# Editing a minibinder against dynein light chain

The target was dynein light chain from *Hymenolepis diminuta*.

Target sequence: MFRYSRSQQQEQTFSPEERLEVLSTKMSRNMEQDALDVASRALQRSREPREIAQYIKKEFDEKYEPNWHCIVGNHFGSYVTHIENNFIYFSQGRTAILLFKTS

Starting binder sequence: MLKKIKEATLDFDGDKPSGLYIKYEDGSEQYIALSDKFHEFKDGDKTLSLEQDPEDPNIYYFIVRDEEGNILQKVKFRK

Predicted structure:
């Protein structure tokens, strides 16, 4: 019945590398969604790790109180954290992001 | 094996550290956006910390320690 019809050159889908994938988190569902939204805005504004990390950290400090930290890198080879609460570890393509709060 | 740091830069906002850039010898890199109360955090069996020199407020150290507290890497910054 359907045609799939049009041409494929007109694609409105994002590539898999543009999607944020949550790898691990201990946050409320609302805070997790905020983190993904803020990260999406940061990644649309810049590709520089410094700018991405500072944007996300500052937005969360403002909304959820200090002290937040944000780590952005292109490969987290041996990096592991033992954060019990208020963290999210997620990625877009090869860009990995860890956002977490300390007491 | 501990990733060896090739290059690092400490950014400041006024008198306070605001971010830490690290590039490793394997070509990977990361940036840490810091709060005023960043003291240390664990990364696997290692502890990472940023410490101000007790005698010179313009000097900071980024230090990687093992589980026993031995220093594995230490990078000096001057404001």
């Amino acid at each position: 019945m359907f045609r799939y019809s049009r041409s494929q050159q007109q694609e409105q889908t994002f590539s898999p590398e543009e999607r944020l994938e949550v790898l691990s988190t201990k946050m409320s569902r609302n805070m997790e969604q905020d983190a993904l939204d803020v990260a999406s805005r940061a990644l649309q504004r810049s590709r520089e790790p410094r700018e991405i990390a500072q944007y996300i950290k500052k937005e969360f400090d403002e909304k959820y109180e200090p002290n937040w930290h944000c780590i952005v890198g292109n490969h987290f080879g041996s990096y592991v954290t033992h954060i019990e609460n208020n963290f999210i570890y997620f990625s877009q393509g090869r860009t990995a992001i860890l956002l977490f709060k300390t007491s | 094996m501990l990733k060896k740091i090739k290059e690092a830069t400490l950014d400041f906002d006024g008198d306070k550290p605001s971010g830490l850039y690290i590039k490793y010898e394997d070509g990977s890199e990361q940036y840490i956006a810091l709060s005023d109360k960043f003291h240390e955090f664990k990364d696997g069996d290692k502890t990472l910390s940023l410490e101000q020199d007790p005698e010179d407020p313009n000097i900071y150290y980024f230090i990687v320690r093992d589980e026993e507290g031995n220093i594995l890497q230490k990078v000096k910054f001057r404001k």

All structures and changes in binding were predicted computationally, and none was confirmed by measurement.

## Step 1: G19H

Predicted binding after G19H was far weaker. G19, in the binder's second strand, had only grazed target Q54, and the histidine variant could not be placed reliably on the target. The site may lack room for a ring, or the strand may depend on the flexibility of glycine. The starting design remained the baseline.

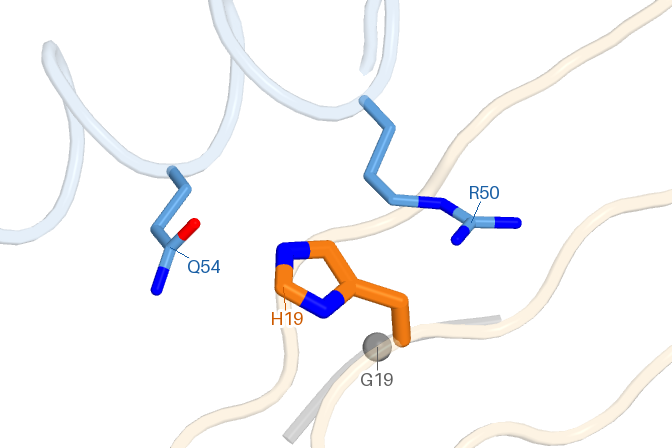
G19H near target R50 and Q54, with the old side chain in gray, the new one in orange and target residues in blue. Only one of the repeated predictions is pictured each time, with dashes for its possible hydrogen bonds; a bond that most other predictions lack is treated as absent in the text.

## Step 2: A33Q and D43S

In the model, A33Q with D43S appeared to leave the binder far worse at binding the target. Binder A33, in the third strand, had nestled against target A53, Q54 and K57 while pairing its backbone with C70. Binder D43, in the fourth, had rested on target Y79 and hydrogen-bonded to the backbone of V80. No convincing complex emerged, and both edits were dropped. Crowding by glutamine is plausible, but its effect was not isolated.

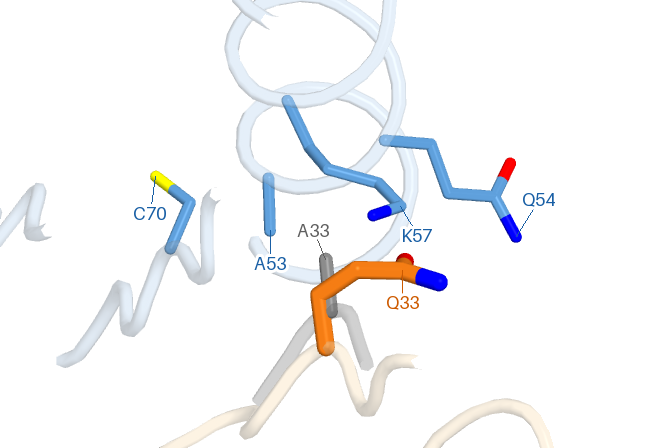
A33Q beside target A53, Q54, K57 and C70.

## Step 3: L34Q and D43S

When L34Q and D43S were made together, predicted binding went down. Glutamine at binder position 34, like leucine, made only glancing contact. S43 still lay against target Y79 but lost the hydrogen bond to V80, perhaps because serine has a shorter reach. Elsewhere, binder Q30 gained a hydrogen bond to target Y79, while the backbone of binder S18 lost one to target Q54. Either edit could have been responsible, and neither was kept.

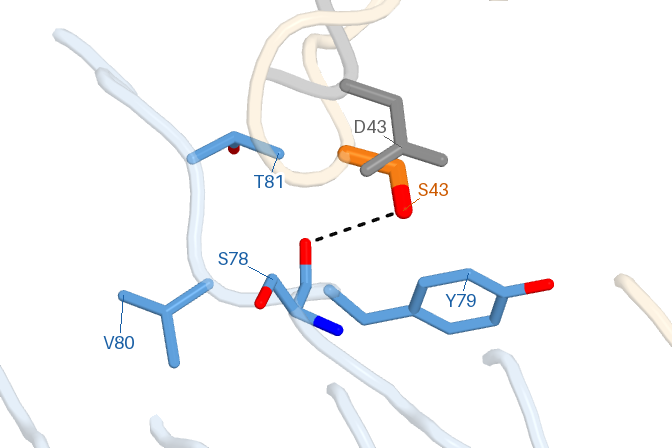
D43S alongside target S78, Y79, V80 and T81.

## Step 4: Q30P and K42A

Computed binding after Q30P and K42A was weaker. Binder Q30 had packed against target I71 and F76, whereas proline only skimmed the surface, and its neighbor E29 lost both backbone hydrogen bonds to target N74. Binder position 42 made little contact with either side chain. Proline may have distorted the third strand, although a cost from K42A could not be excluded. The baseline stood.

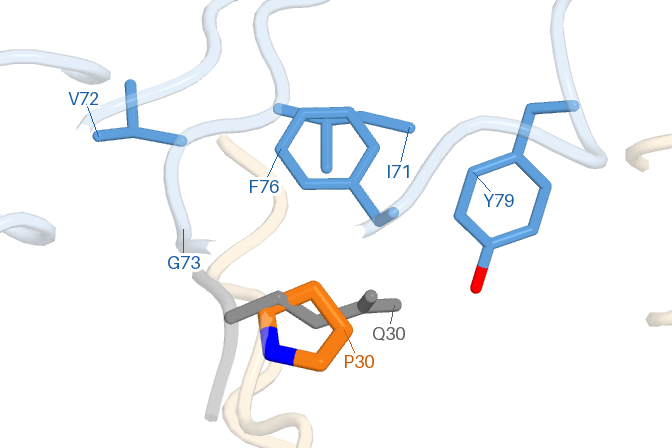
Q30P with target I71, V72, G73, F76 and Y79.

## Step 5: A33P

A33P appeared to make the modelled binder far worse at binding, and it was discarded. The variant had no dependable bound structure. Proline lacks an amide hydrogen and fits poorly in a paired strand, so it probably disrupted the backbone pairing that alanine had made with target C70.

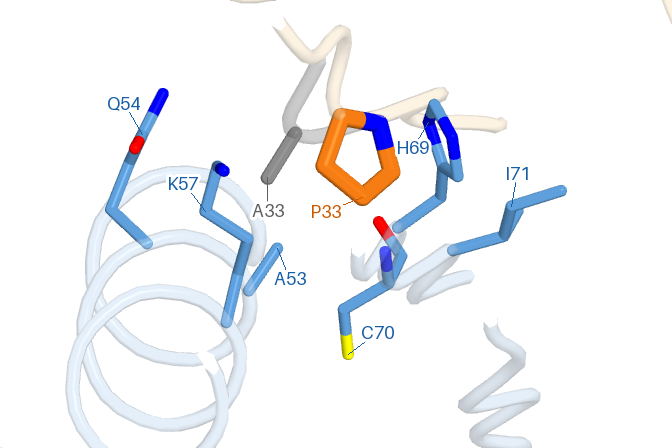
A33P laid onto the earlier design's pose, near target A53, Q54, K57 and C70.

## Step 6: S18T

With S18T, predicted binding stayed about where it was. This residue in the binder's second strand hydrogen-bonded to target Q54 through its backbone both before and after the edit, which may explain why an added methyl group mattered so little. The baseline kept serine.

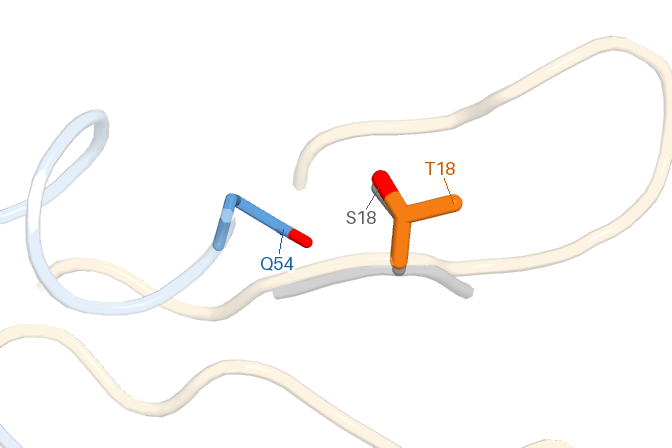
S18T next to target Q54.

## Step 7: D11E and L48N

Predicted binding after D11E and L48N was stronger. In the binder's first strand, D11 had formed a salt bridge with target R50. Glutamate, one methylene longer, preserved the bridge and also packed against the arginine. Binder K3, S28 and Q30 gained packing on target H75, while binder position 48 had no lasting target contact before or after. The longer acid offers the more direct explanation, but the edits were not separated. Both entered the new baseline.

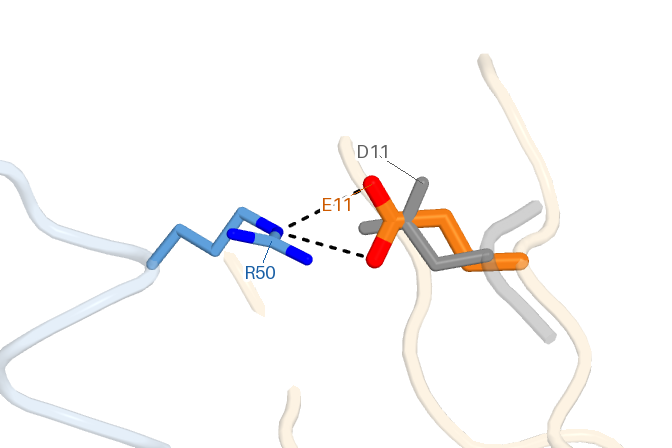
D11E facing target R50.

## Step 8: F38L

In the model, F38L appeared to leave the binder worse at binding. Both side chains at this binder loop position lay against target H69 and F100, and the one contact lost was the backbone hydrogen bond from binder S18 to target Q54. A flat ring may suit these aromatic partners better than a branched chain, though the contacts did not establish that. Phenylalanine stayed.

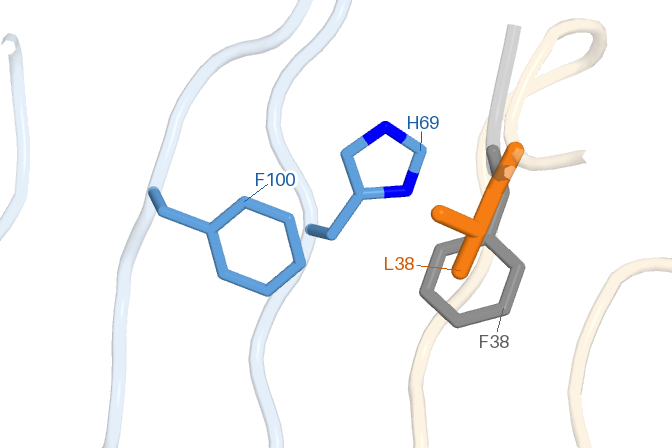
F38L with target H69 and F100.

## Step 9: Y31D

When Y31D was made, computed binding fell steeply. Binder Y31 had pressed against target P49, R50, A53 and Q54 along a helix, hydrogen-bonded to Q54 and paired its backbone with V72. The variant found no credible position on the target and was rejected. A short, charged aspartate probably could not replace the broad ring, and would be costly to withdraw from water.

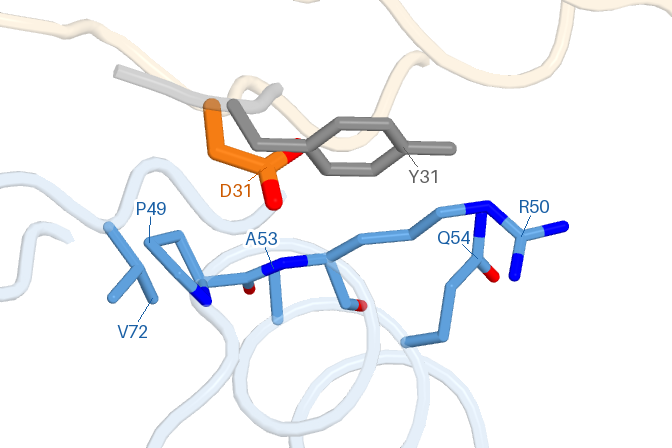
Y31D laid onto the earlier design's pose, among target P49, R50, A53, Q54 and V72.

## Step 10: L34Q and S35L

Binding after L34Q and S35L was predicted to be far weaker. Binder L34 had brushed target K57, W68 and H69, while S35, in the following loop, had packed against target N67 and made a backbone hydrogen bond to H69. The variant's placement was too uncertain to interpret. Leucine may have been too bulky for the polar surroundings of S35, but glutamine could also have contributed. Neither was carried forward.

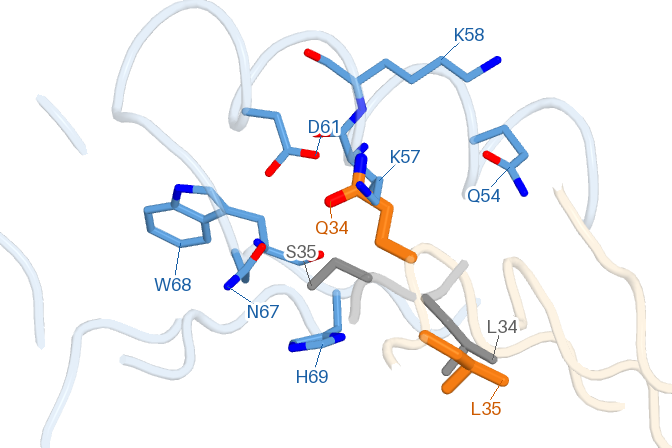
L34Q and S35L laid onto the earlier design's pose, near target K57, N67, W68 and H69.

## Step 11: L34M

L34M appeared to make the modelled binder better at binding. Methionine touched target K57, W68 and H69 only lightly, as leucine had. Binder S18 lost its backbone hydrogen bond to target Q54, and binder Y31 its packing on target A53, so the contacts did not explain the gain. A flexible, unbranched side chain may simply have settled more easily. L34M joined D11E and L48N in the baseline.

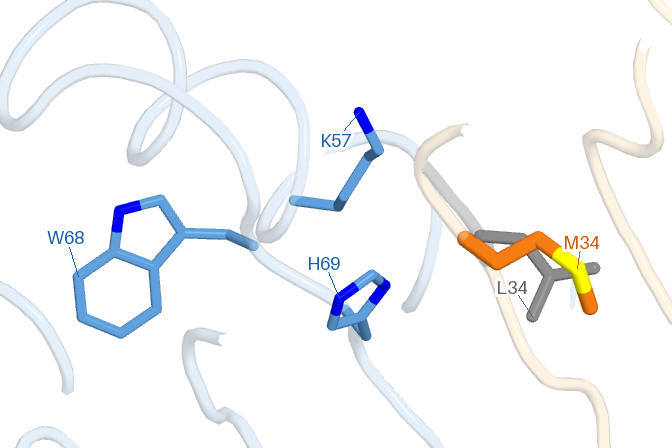
L34M beside target K57, W68 and H69.

## Step 12: Y31F and S35E

With Y31F and S35E, predicted binding dropped sharply. Each edit removed a hydroxyl from a well-connected residue. In the baseline, binder Y31 hydrogen-bonded to target Q54, and binder S35 to target K57 and the backbone of W68. No trustworthy complex was obtained, even though glutamate might in principle have paired with K57. Lost hydrogen bonds or added bulk could account for this, and the pair was set aside.

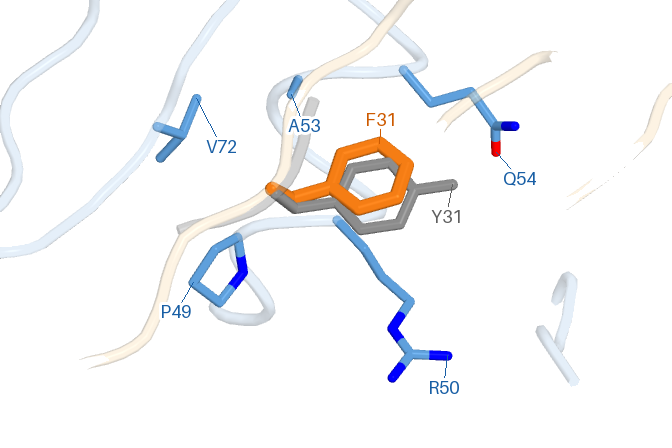
Y31F among target P49, R50, A53, Q54 and V72.

## Step 13: Y24F and A33E

Computed binding after Y24F and A33E was far weaker. Binder Y24 had leaned on target H75, and binder A33 had sat against target A53, Q54 and K57. As with the earlier replacements of this alanine, the bound arrangement became uncertain. That pattern suggested a tight site, although the share due to Y24F was unknown. The baseline was unchanged.

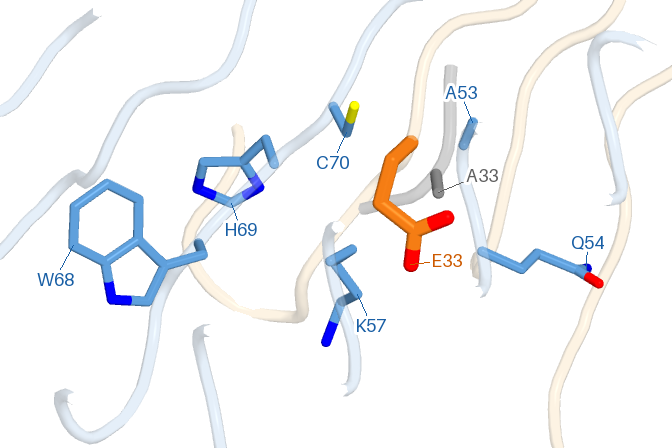
A33E laid onto the earlier design's pose, near target A53, Q54, K57 and C70.

## Step 14: E29Y and F38Y

In the model, E29Y with F38Y appeared to leave the binder worse at binding. Binder Y29 retained the backbone bonds to target N74 and added packing on P49, G73 and N74. Binder Y38, however, lost target F100 and scarcely reached H69, and some packing on target R50 and H75 also disappeared. The added hydroxyl at position 38 may have fitted poorly, outweighing any benefit at 29. Neither edit was adopted.

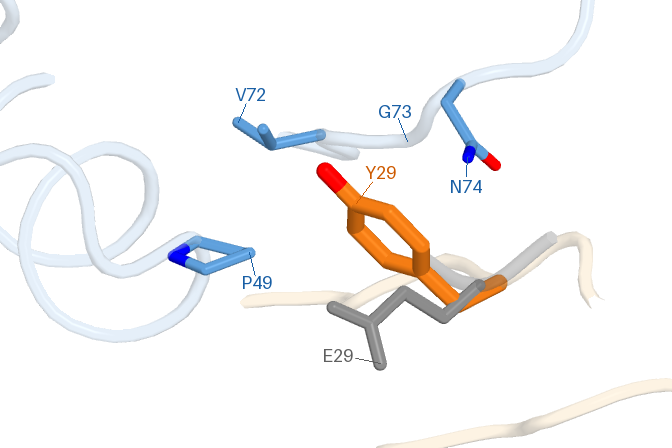
E29Y with target P49, V72, G73 and N74.

## Step 15: E11W

When E11W was made, predicted binding went down greatly. Tryptophan still lay against target R50 but could not form the salt bridge. Binder Y24, S28 and D43 also lost packing on target H75, N74 and G77, respectively. Aromatic contact with the arginine seemed a poor substitute for an opposite charge, and glutamate was retained.

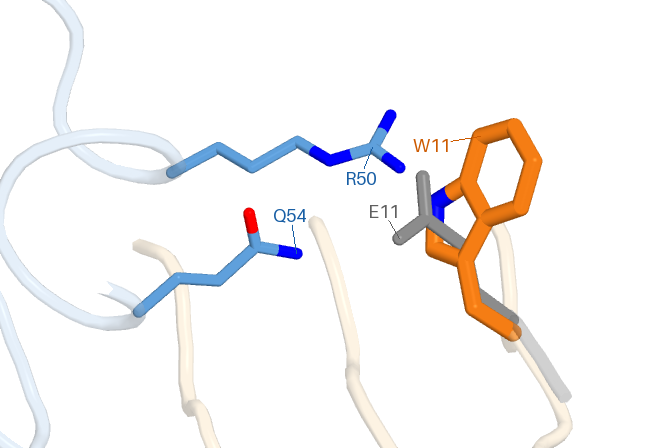
E11W near target R50 and Q54.

## Step 16: F38Y and D43L

Modelled binding after F38Y and D43L was far weaker. Binder Y38 kept no stable hold on the target. Binder D43 had hydrogen-bonded to target H75 and the backbone of S78 while packing against G77 and Y79. Leucine, whose side chain cannot form hydrogen bonds, kept only the Y79 contact. Binder K3, Y24 and Q30 also came away from target H75. Both edits plausibly contributed, and both were dropped.

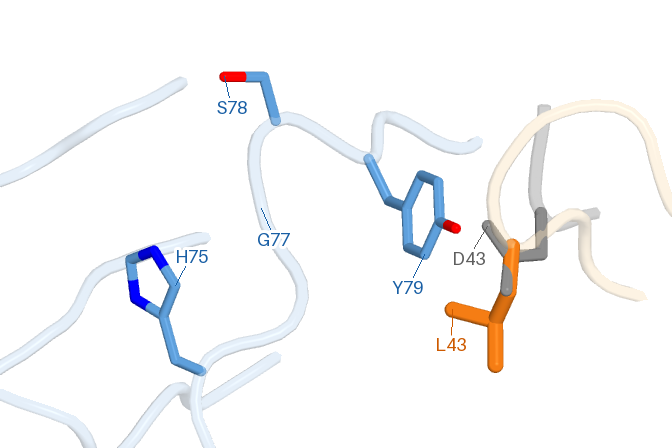
D43L alongside target H75, G77, S78 and Y79.

## Step 17: E11Y

In the model, E11Y appeared to leave the binder worse at binding, so the baseline held. Tyrosine packed against target R50 without a salt bridge, and binder Y24, S28 and Q30 lost packing on target H75, N74 and I71, respectively. The penalty was smaller than with the bulkier tryptophan, but again suggested that negative charge mattered here.

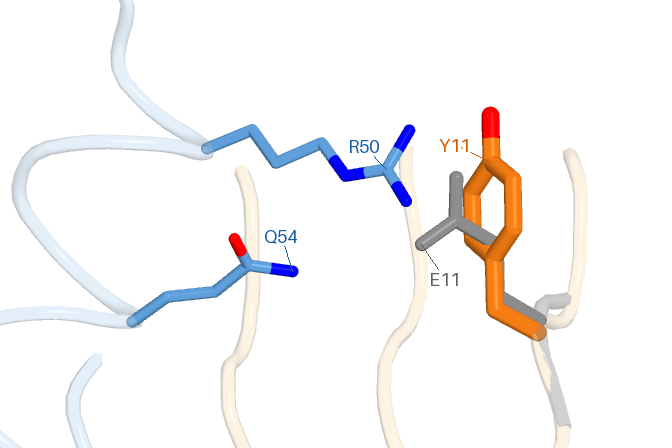
E11Y near target R50 and Q54.

## The design with D11E, L34M and L48N

The best design was the baseline reached in step 11. It carried D11E, L34M and L48N, had a confidently modelled interface and was predicted to bind far better than the starting design.

Final binder sequence: MLKKIKEATLEFDGDKPSGLYIKYEDGSEQYIAMSDKFHEFKDGDKTNSLEQDPEDPNIYYFIVRDEEGNILQKVKFRK

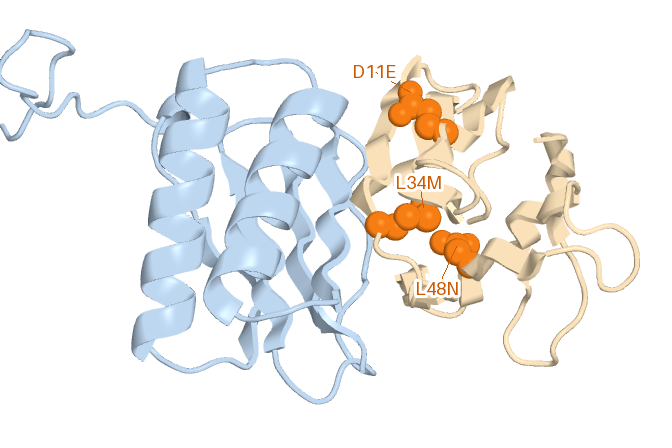
The whole final complex, with the target in pale blue, the binder in pale orange and the side chains changed by D11E, L34M and L48N as orange spheres.

## What the target wanted from a binder

The predictions favored a binder strand that extended the target's sheet, with the backbones of E29, Y31 and A33 paired to target N74, V72 and C70. Facing the target's helix, they favored a broad tyrosine at position 31 and a small alanine at 33, while binder Q30 and I32 covered target I71.

Around this strand, the preferred binder had glutamate at 11 for target R50, a small hydrogen-bonding serine at 35 for K57 and W68, phenylalanine at 38 for H69 and F100, and aspartate at 43 for H75 and S78. Methionine was favored over leucine at 34 despite its light contact.

The predictions argued against proline in the pairing strand, histidine at 19, aspartate at 31, aromatic residues at 11 and leucine at 38. On the less certain evidence of paired edits, they also disfavored larger side chains at 33 and 35, glutamine at 34, tyrosine at 38 and loss of the acid at 43.